# Exploring a nanobody against a DUF960 family protein

The target is a DUF960 family protein from Eubacteriales.

Target sequence: MINIENKFMTIGVKENISLDVQLFMWNEIEERINAGKQVDYLQVFNISIIDEVRGIVKIEHTQEVPEYKKTSIIKSKGVKSNLKVFVIFEAEYATMLLASEY

Starting nanobody, numbered sequentially rather than by an antibody scheme: EVQLQASGGGLVQAGGSLRLSCAASGSFDAINSMAWYRQSPGKERELVAKSGIGTITYADSVKGRFTISNDAAKNTVDLQMNSLKPEDTAVYYCNAKVVTVESGPYNTENVWGQGTQVTVSS

This is the structural model for those sequences.
């Protein structure tokens, strides 16, 4: 069973992704858990800056098993560059980290 | 300590309009969502509308009639209620899910405002 109650972020996430974008990603996972969908231990988010001046960001959420993909557009200037982000579930913790920190 | 202050309830004739407003104050790093719930006598509290990050949700019974909007600079959420019906009569509650961040962990708190009565007469 996936437990999302104890959430953590790494220093890379704290320094590169604003809290609004972090919370959006957590909320996407939590919505699936609350809907009874199967959530794998590794969740992947690809963040792309579409329009830096207007603050338009694309976030693609994927998991491998079962296969899932959803693309969202949000308004935020809280991302400095295109990033790949992981959320990894362990027994008592879930951690958001940059793929480069893995 | 986080507090919600709500205003705007009252008595209105069927077909009329009301606007509810709710402001969050206190110490927090972000608001994850703000929402309006309602409760009629003998029924469970139900979600009316929720404004989250990048999402807006409405109960089916109010779609097309109610509009939720937020003002992030003021930490407020408003509910514009149009085409009111007697079945919309209820106590309306504001809710906020607030977040504080320490050196790694997130701390989340659900905060509720005082209810405000909305009464829709025939």
């Amino acid at each position: 069973m996936i437990n999302i109650e104890n959430k953590f972020m790494t220093i890379g996430v704290k320094e590169n992704i604003s809290l609004d974008v972090q919370l959006f990603m957590w909320n996407e996972i939590e919505e699936r858990i609350n809907a009874g969908k199967q959530v794998d231990y590794l969740q992947v988010f690809n963040i792309s800056i579409i329009d830096e001046v207007r603050g338009i960001v694309k976030i693609e959420h994927t998991q491998e098993v079962p296969e899932y993909k959803k693309t969202s557009i949000i308004k935020s200037k809280g991302v400095k560059s295109n990033l790949k982000v992981f959320v990894i579930f362990e027994a008592e913790y879930a951690t958001m980290l940059l793929a480069s920190e893995y | 300590e986080v507090q919600l202050q709500a205003s705007g309830g009252g008595l209105v004739q069927a077909g009329g309009s009301l606007r509810l407003s709710c402001a969050a104050s206190g110490s927090f790093d972000a608001i994850n969502s703000m929402a309006w719930y309602r409760q009629s006598p003998g029924k469970e509290r139900e979600l009316v509308a929720k404004s989250g990050i990048g999402t807006i949700t409405y109960a089916d019974s109010v779609k097309g009639r109610f509009t939720i909007s937020n003002d992030a600079a003021k930490n407020t959420v408003d509910l514009q209620m149009n085409s009111l019906k007697p079945e919309d009569t209820a106590v309306y509650y504001c809710n906020a899910k607030v977040v504080t961040v320490e050196s790694g962990p997130y701390n989340t708190e659900n905060v509720w405002g005082q209810g405000t009565q909305v009464t829709v007469s025939s």

All structures and outcomes here are computed predictions, and none has been checked by experiment.

## Ile53 to Lys

The binder's Ile53, in CDR2, rests against the target's Asp20, Leu23 and Phe24. What happens when it becomes lysine?

Prediction: The mutant is inferior by the score, so the starting sequence remains the working design. Lys53 keeps Leu23 and reaches the target's Asn27, with a backbone hydrogen bond, but leaves Asp20 and Phe24. The binder's Tyr106 also loses Leu23. A flexible, charged chain probably fits this partly nonpolar helix less well.

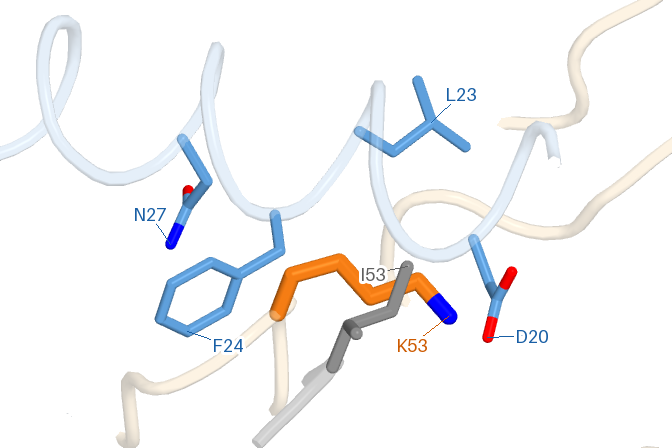
Ile53 to Lys, with the old side chain gray, the new one orange, and target residues Asp20, Leu23, Phe24 and Asn27 blue. These views use one predicted model apiece and draw its polar contacts as dashes; the text goes by what most predictions agree on, which may be fewer bonds.

## Ala30 to Met

In CDR1, Ala30 touches the target's Leu19. How does the longer methionine fare?

Prediction: This swap is beneficial, and Met30 joins the working design. It keeps Leu19 and extends to Asp20 and Leu23, likely covering helix surface that alanine cannot reach.

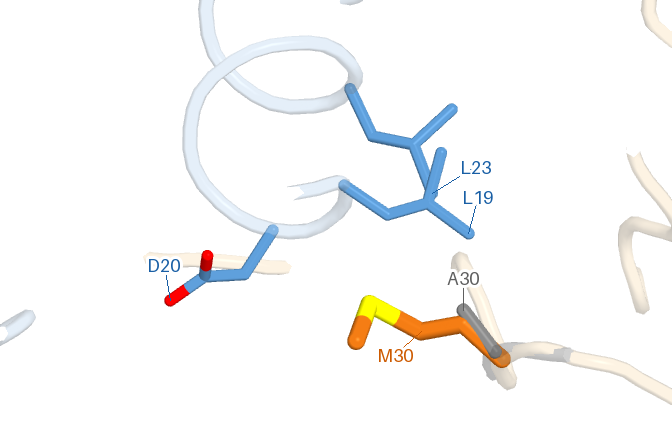
Ala30 to Met beside the target's Leu19, Asp20 and Leu23.

## Tyr106 to Val

Tyr106, in CDR3, nestles among the target's Lys7, Phe8, Met9, Leu19, Leu23 and Trp26. It hydrogen-bonds to Gln22 and Trp26, and its backbone pairs with that of Lys7. What does valine do here?

Prediction: Valine is far inferior by the score, and the binder has no reliable placement. The small side chain presumably cannot replace either the ring's packing or the hydroxyl's hydrogen bonding.

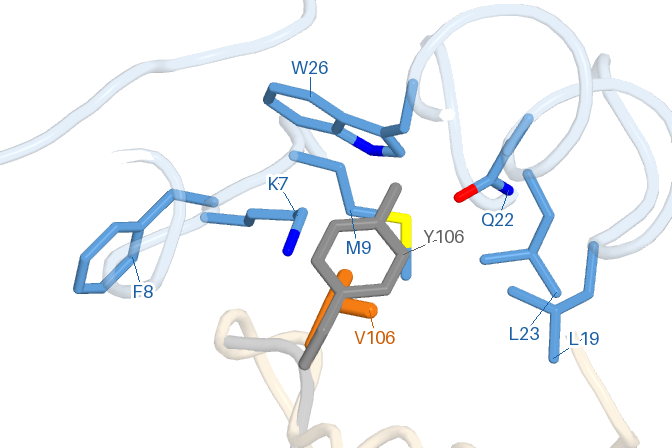
Tyr106 to Val among target residues including Lys7, Gln22 and Trp26.

## Asn32 to Ala

Asn32 of CDR1 lies against the target's Leu23 and hydrogen-bonds to Asn27. What if it is trimmed to alanine?

Prediction: The effect is strongly deleterious, with no convincing model of the complex. Alanine lacks the amide, which suggests that the polar link to Asn27 helps position the binder.

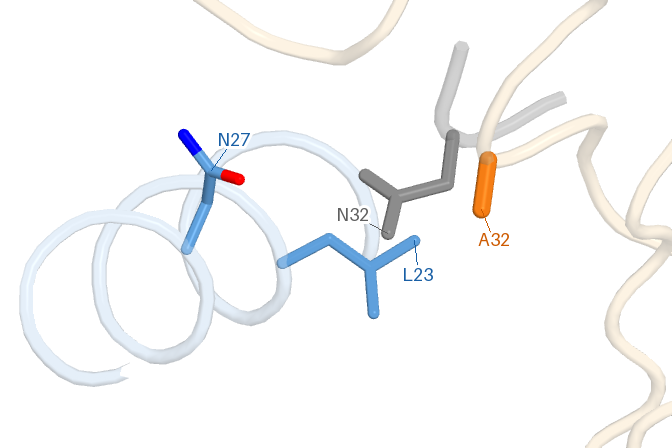
Asn32 to Ala near the target's Leu23 and Asn27.

## Ile53 to Leu

How does leucine compare with its isomer at binder position 53, where isoleucine meets the target's Asp20, Leu23 and Phe24?

Prediction: By the score, it is far inferior to the working design. Leu53 retains only Leu23, and the binder's Asn32 loses its own contact with that residue. Shape appears to matter here beyond hydrophobicity.

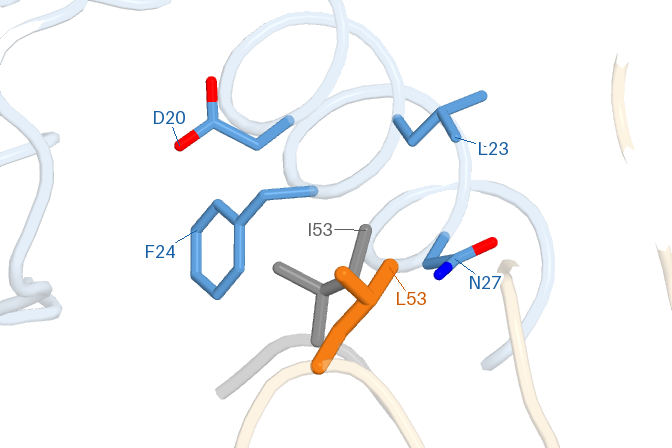
Ile53 to Leu with the target's Asp20, Leu23, Phe24 and Asn27.

## Tyr106 to Glu

The binder's Tyr106 bridges the target's strand at Lys7 to Met9 and its helix around Gln22 and Trp26. What follows from a swap to glutamate?

Prediction: The swap is deleterious. The binder adopts a different pose, in which Glu106 only grazes the target's Tyr93. A carboxylate is probably ill suited to the ring's largely nonpolar site.

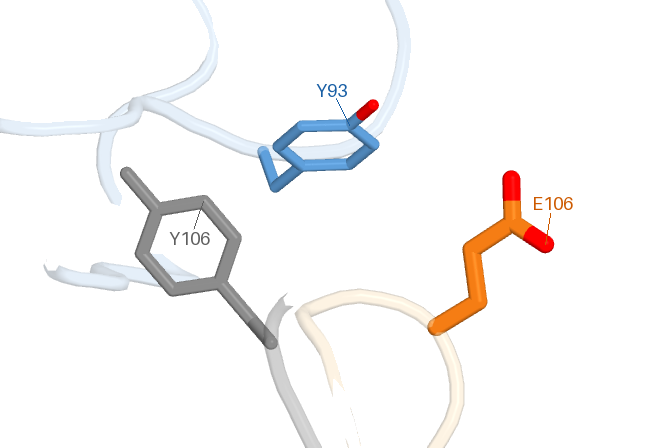
Tyr106 to Glu near the target's Tyr93, with the earlier binder laid onto the mutant's pose.

## Asp29 to Val

Asp29, in CDR1, just brushes the target's Leu19. What is the effect of nonpolar valine?

Prediction: The mutant is far inferior by the score and cannot be placed with confidence. So faint a contact does not explain this, though aspartate may support the loop's shape.

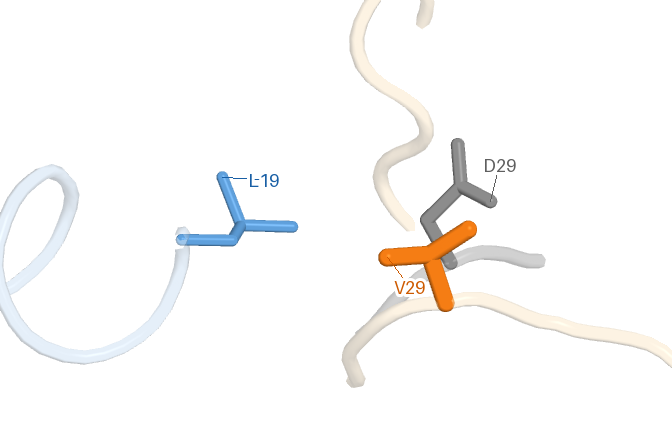
Asp29 to Val beside the target's Leu19.

## Val99 to Trp

Val99 of CDR3 leans on the target's Leu23. What happens with tryptophan in its place?

Prediction: Tryptophan is strongly deleterious, and no dependable pose emerges. The position may be closely fitted to valine's size.

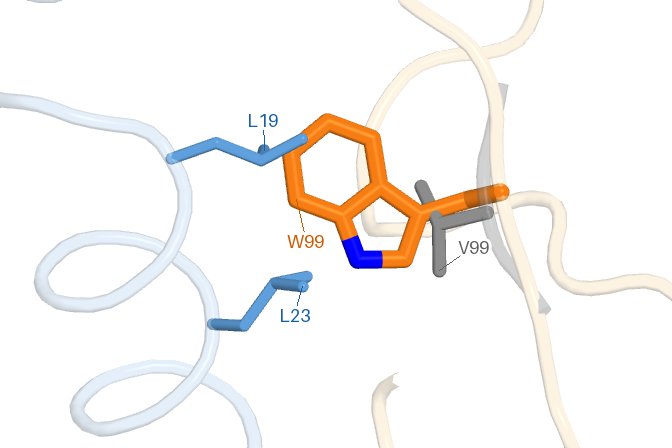
Val99 to Trp, laid onto the earlier design's pose, with the target's Leu19 and Leu23.

## Val99 to Ile

What if the binder's Val99, against the target's Leu23, grows by just one carbon to isoleucine?

Prediction: This mutant is also far inferior by the score, with an uncertain placement. Since both larger residues fare badly, there is probably little spare room, either at the interface or within the binder.

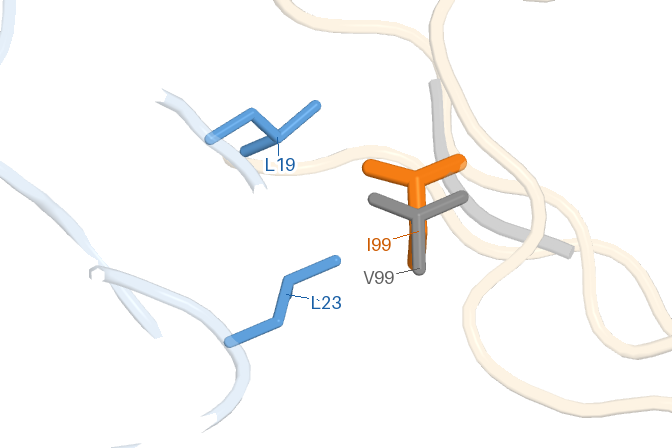
Val99 to Ile near the target's Leu19 and Leu23.

## Val101 to Trp

In CDR3, Val101 contacts both Met9 on the target's strand and Leu19 on its helix. How does tryptophan fare?

Prediction: The swap is strongly deleterious and yields no trustworthy complex. A bulky indole may not fit where strand and helix meet.

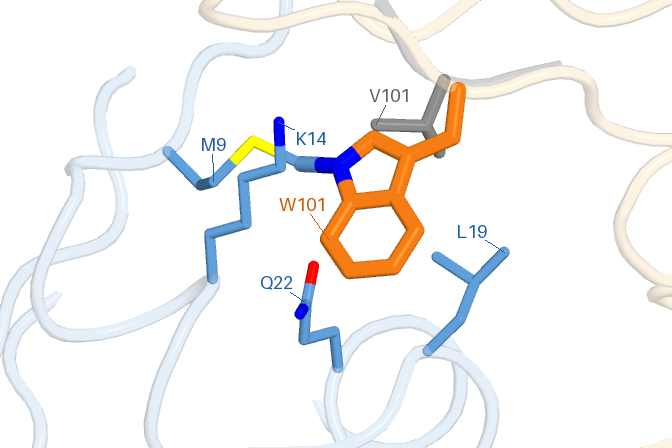
Val101 to Trp with the target's Met9, Lys14, Leu19 and Gln22.

## Glu102 to Asp

Glu102, in CDR3, makes only glancing contact with the target's Lys14. What does shortening it to aspartate do?

Prediction: The change is about neutral, and the working design keeps glutamate. Asp102 has no consistent target contact, so the brush with Lys14 likely contributes little.

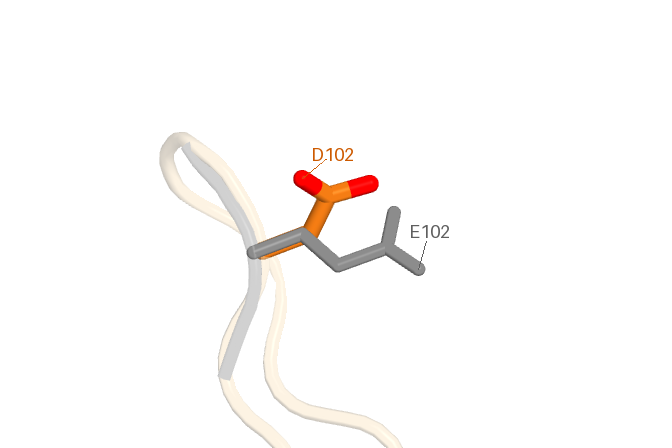
Glu102 to Asp, with no target residue near enough to draw.

## Tyr106 to Ile

The binder's Tyr106 combines packing on the target's strand and helix with hydrogen bonds to Gln22 and Trp26. How does isoleucine compare?

Prediction: It is far inferior by the score, and the binding geometry is unresolved. As with valine, nonpolar character alone seems no substitute for tyrosine's reach, flat ring and hydroxyl.

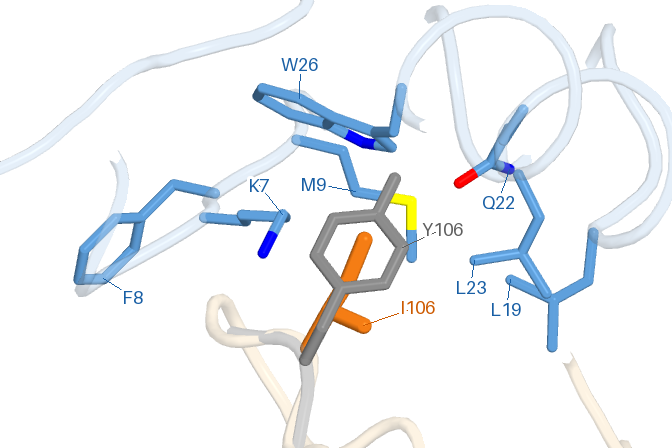
Tyr106 to Ile among target residues including Phe8, Gln22 and Trp26.

## Ile53 to Pro

What happens when proline replaces the binder's Ile53, which sits against the target's Asp20, Leu23 and Phe24?

Prediction: Proline is strongly deleterious. It touches Leu23, Phe24 and Asn27, with a backbone hydrogen bond to Asn27, while the binder's Asn32 loses its bond to that residue. Binder Thr55 gains a hydrogen bond to target Glu31, and binder Lys97 forms a salt bridge with target Glu30 but approaches the like-charged Lys7. The lost Asn32 bond and this repulsion may outweigh the gains.

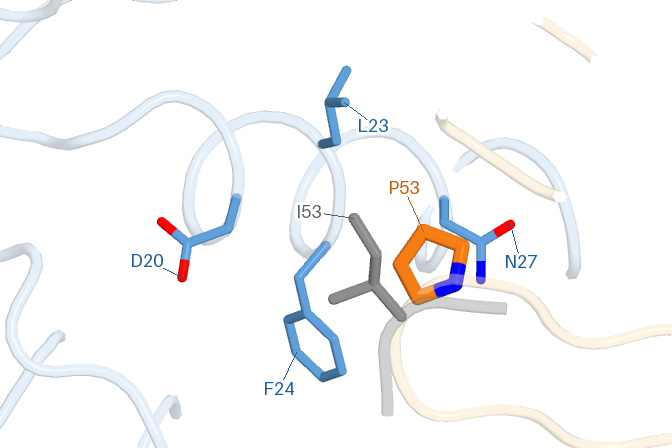
Ile53 to Pro with the target's Asp20, Leu23, Phe24 and Asn27.

## Pro105 to Arg

Pro105, in CDR3, rests on the target's Phe8. What does arginine do there?

Prediction: The mutant is far superior by the score, and Arg105 joins Met30 in the working design. It preserves the Phe8 contact and adds a hydrogen bond to the target's Asn6. Arginine likely suits this strand because it offers both a long chain for packing and hydrogen-bond donors, which proline lacks.

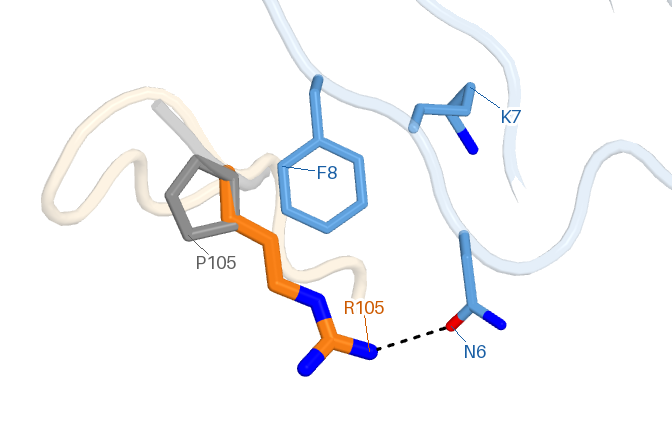
Pro105 to Arg beside the target's Asn6, Lys7 and Phe8.

## Tyr106 to Asp

Next to Arg105, the binder's Tyr106 still spans the target's strand and helix, bonding to Lys7, Gln22 and Trp26. What if it becomes aspartate?

Prediction: The result is strongly deleterious, with no credible bound arrangement. A short, charged side chain probably leaves the ring's space empty and is costly to bury.

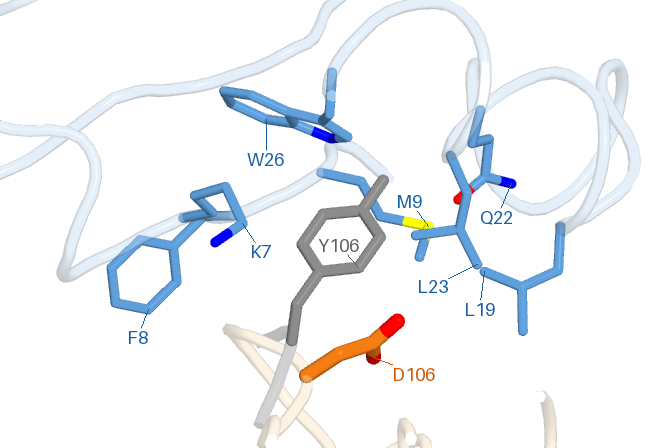
Tyr106 to Asp, laid onto the earlier design's pose, with target residues including Lys7, Gln22 and Trp26.

## Gly104 to Ser

Gly104 of CDR3 shares a backbone-to-backbone hydrogen bond with the target's Met9. What comes of adding serine's side chain?

Prediction: The mutant is roughly level by the score, so glycine stays. Ser104 keeps the bond and also lies against Met9, to no evident advantage. The backbone pairing, which both residues provide, seems to be what counts.

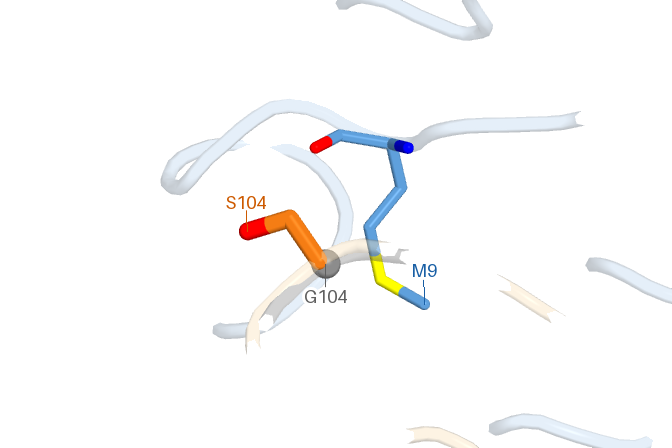
Gly104 to Ser next to the target's Met9.

## What does this target want from a binder?

The best design carries Ala30 to Met and Pro105 to Arg. It is far superior to the start by the score, and its interface is predicted with confidence.

Final sequence: EVQLQASGGGLVQAGGSLRLSCAASGSFDMINSMAWYRQSPGKERELVAKSGIGTITYADSVKGRFTISNDAAKNTVDLQMNSLKPEDTAVYYCNAKVVTVESGRYNTENVWGQGTQVTVSS

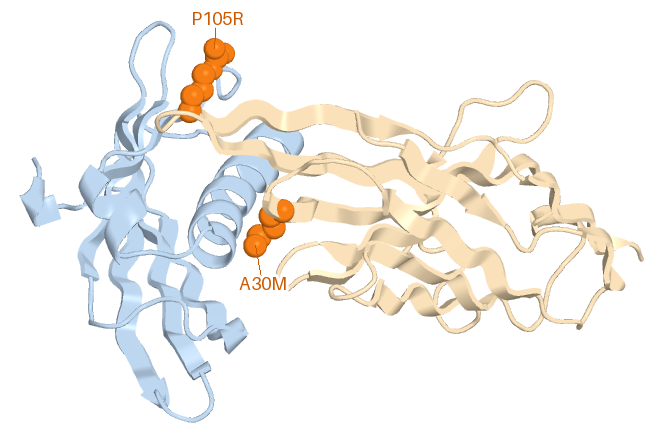
The final complex, with the target pale blue, the binder pale orange, and Met30 and Arg105 as orange spheres.

The predictions favor a binder that engages both the target's strand from Asn6 to Met9 and its helix from Leu19 to Asn27. Tyrosine at binder position 106 links the two through aromatic packing and hydrogen bonds, and compact Val101 also touches both. Along the strand, the models favor backbone pairing from positions 104 and 106, with glycine or serine at 104, and a long hydrogen-bond donor, arginine, at 105.

On the helix, they favor well-fitted nonpolar side chains around the target's Leu23: methionine at binder position 30, isoleucine at 53 and valine at 99, with Asn32 bonding to the target's Asn27. Ile53 touches only Leu23 in the final model, so its earlier contacts may not fully explain that preference.

The predictions argue against aliphatic or acidic replacements for Tyr106, extra bulk at 99 or 101, alanine at 32, and lysine, leucine or proline at 53. They also disfavor valine for Asp29, even though that residue scarcely meets the target.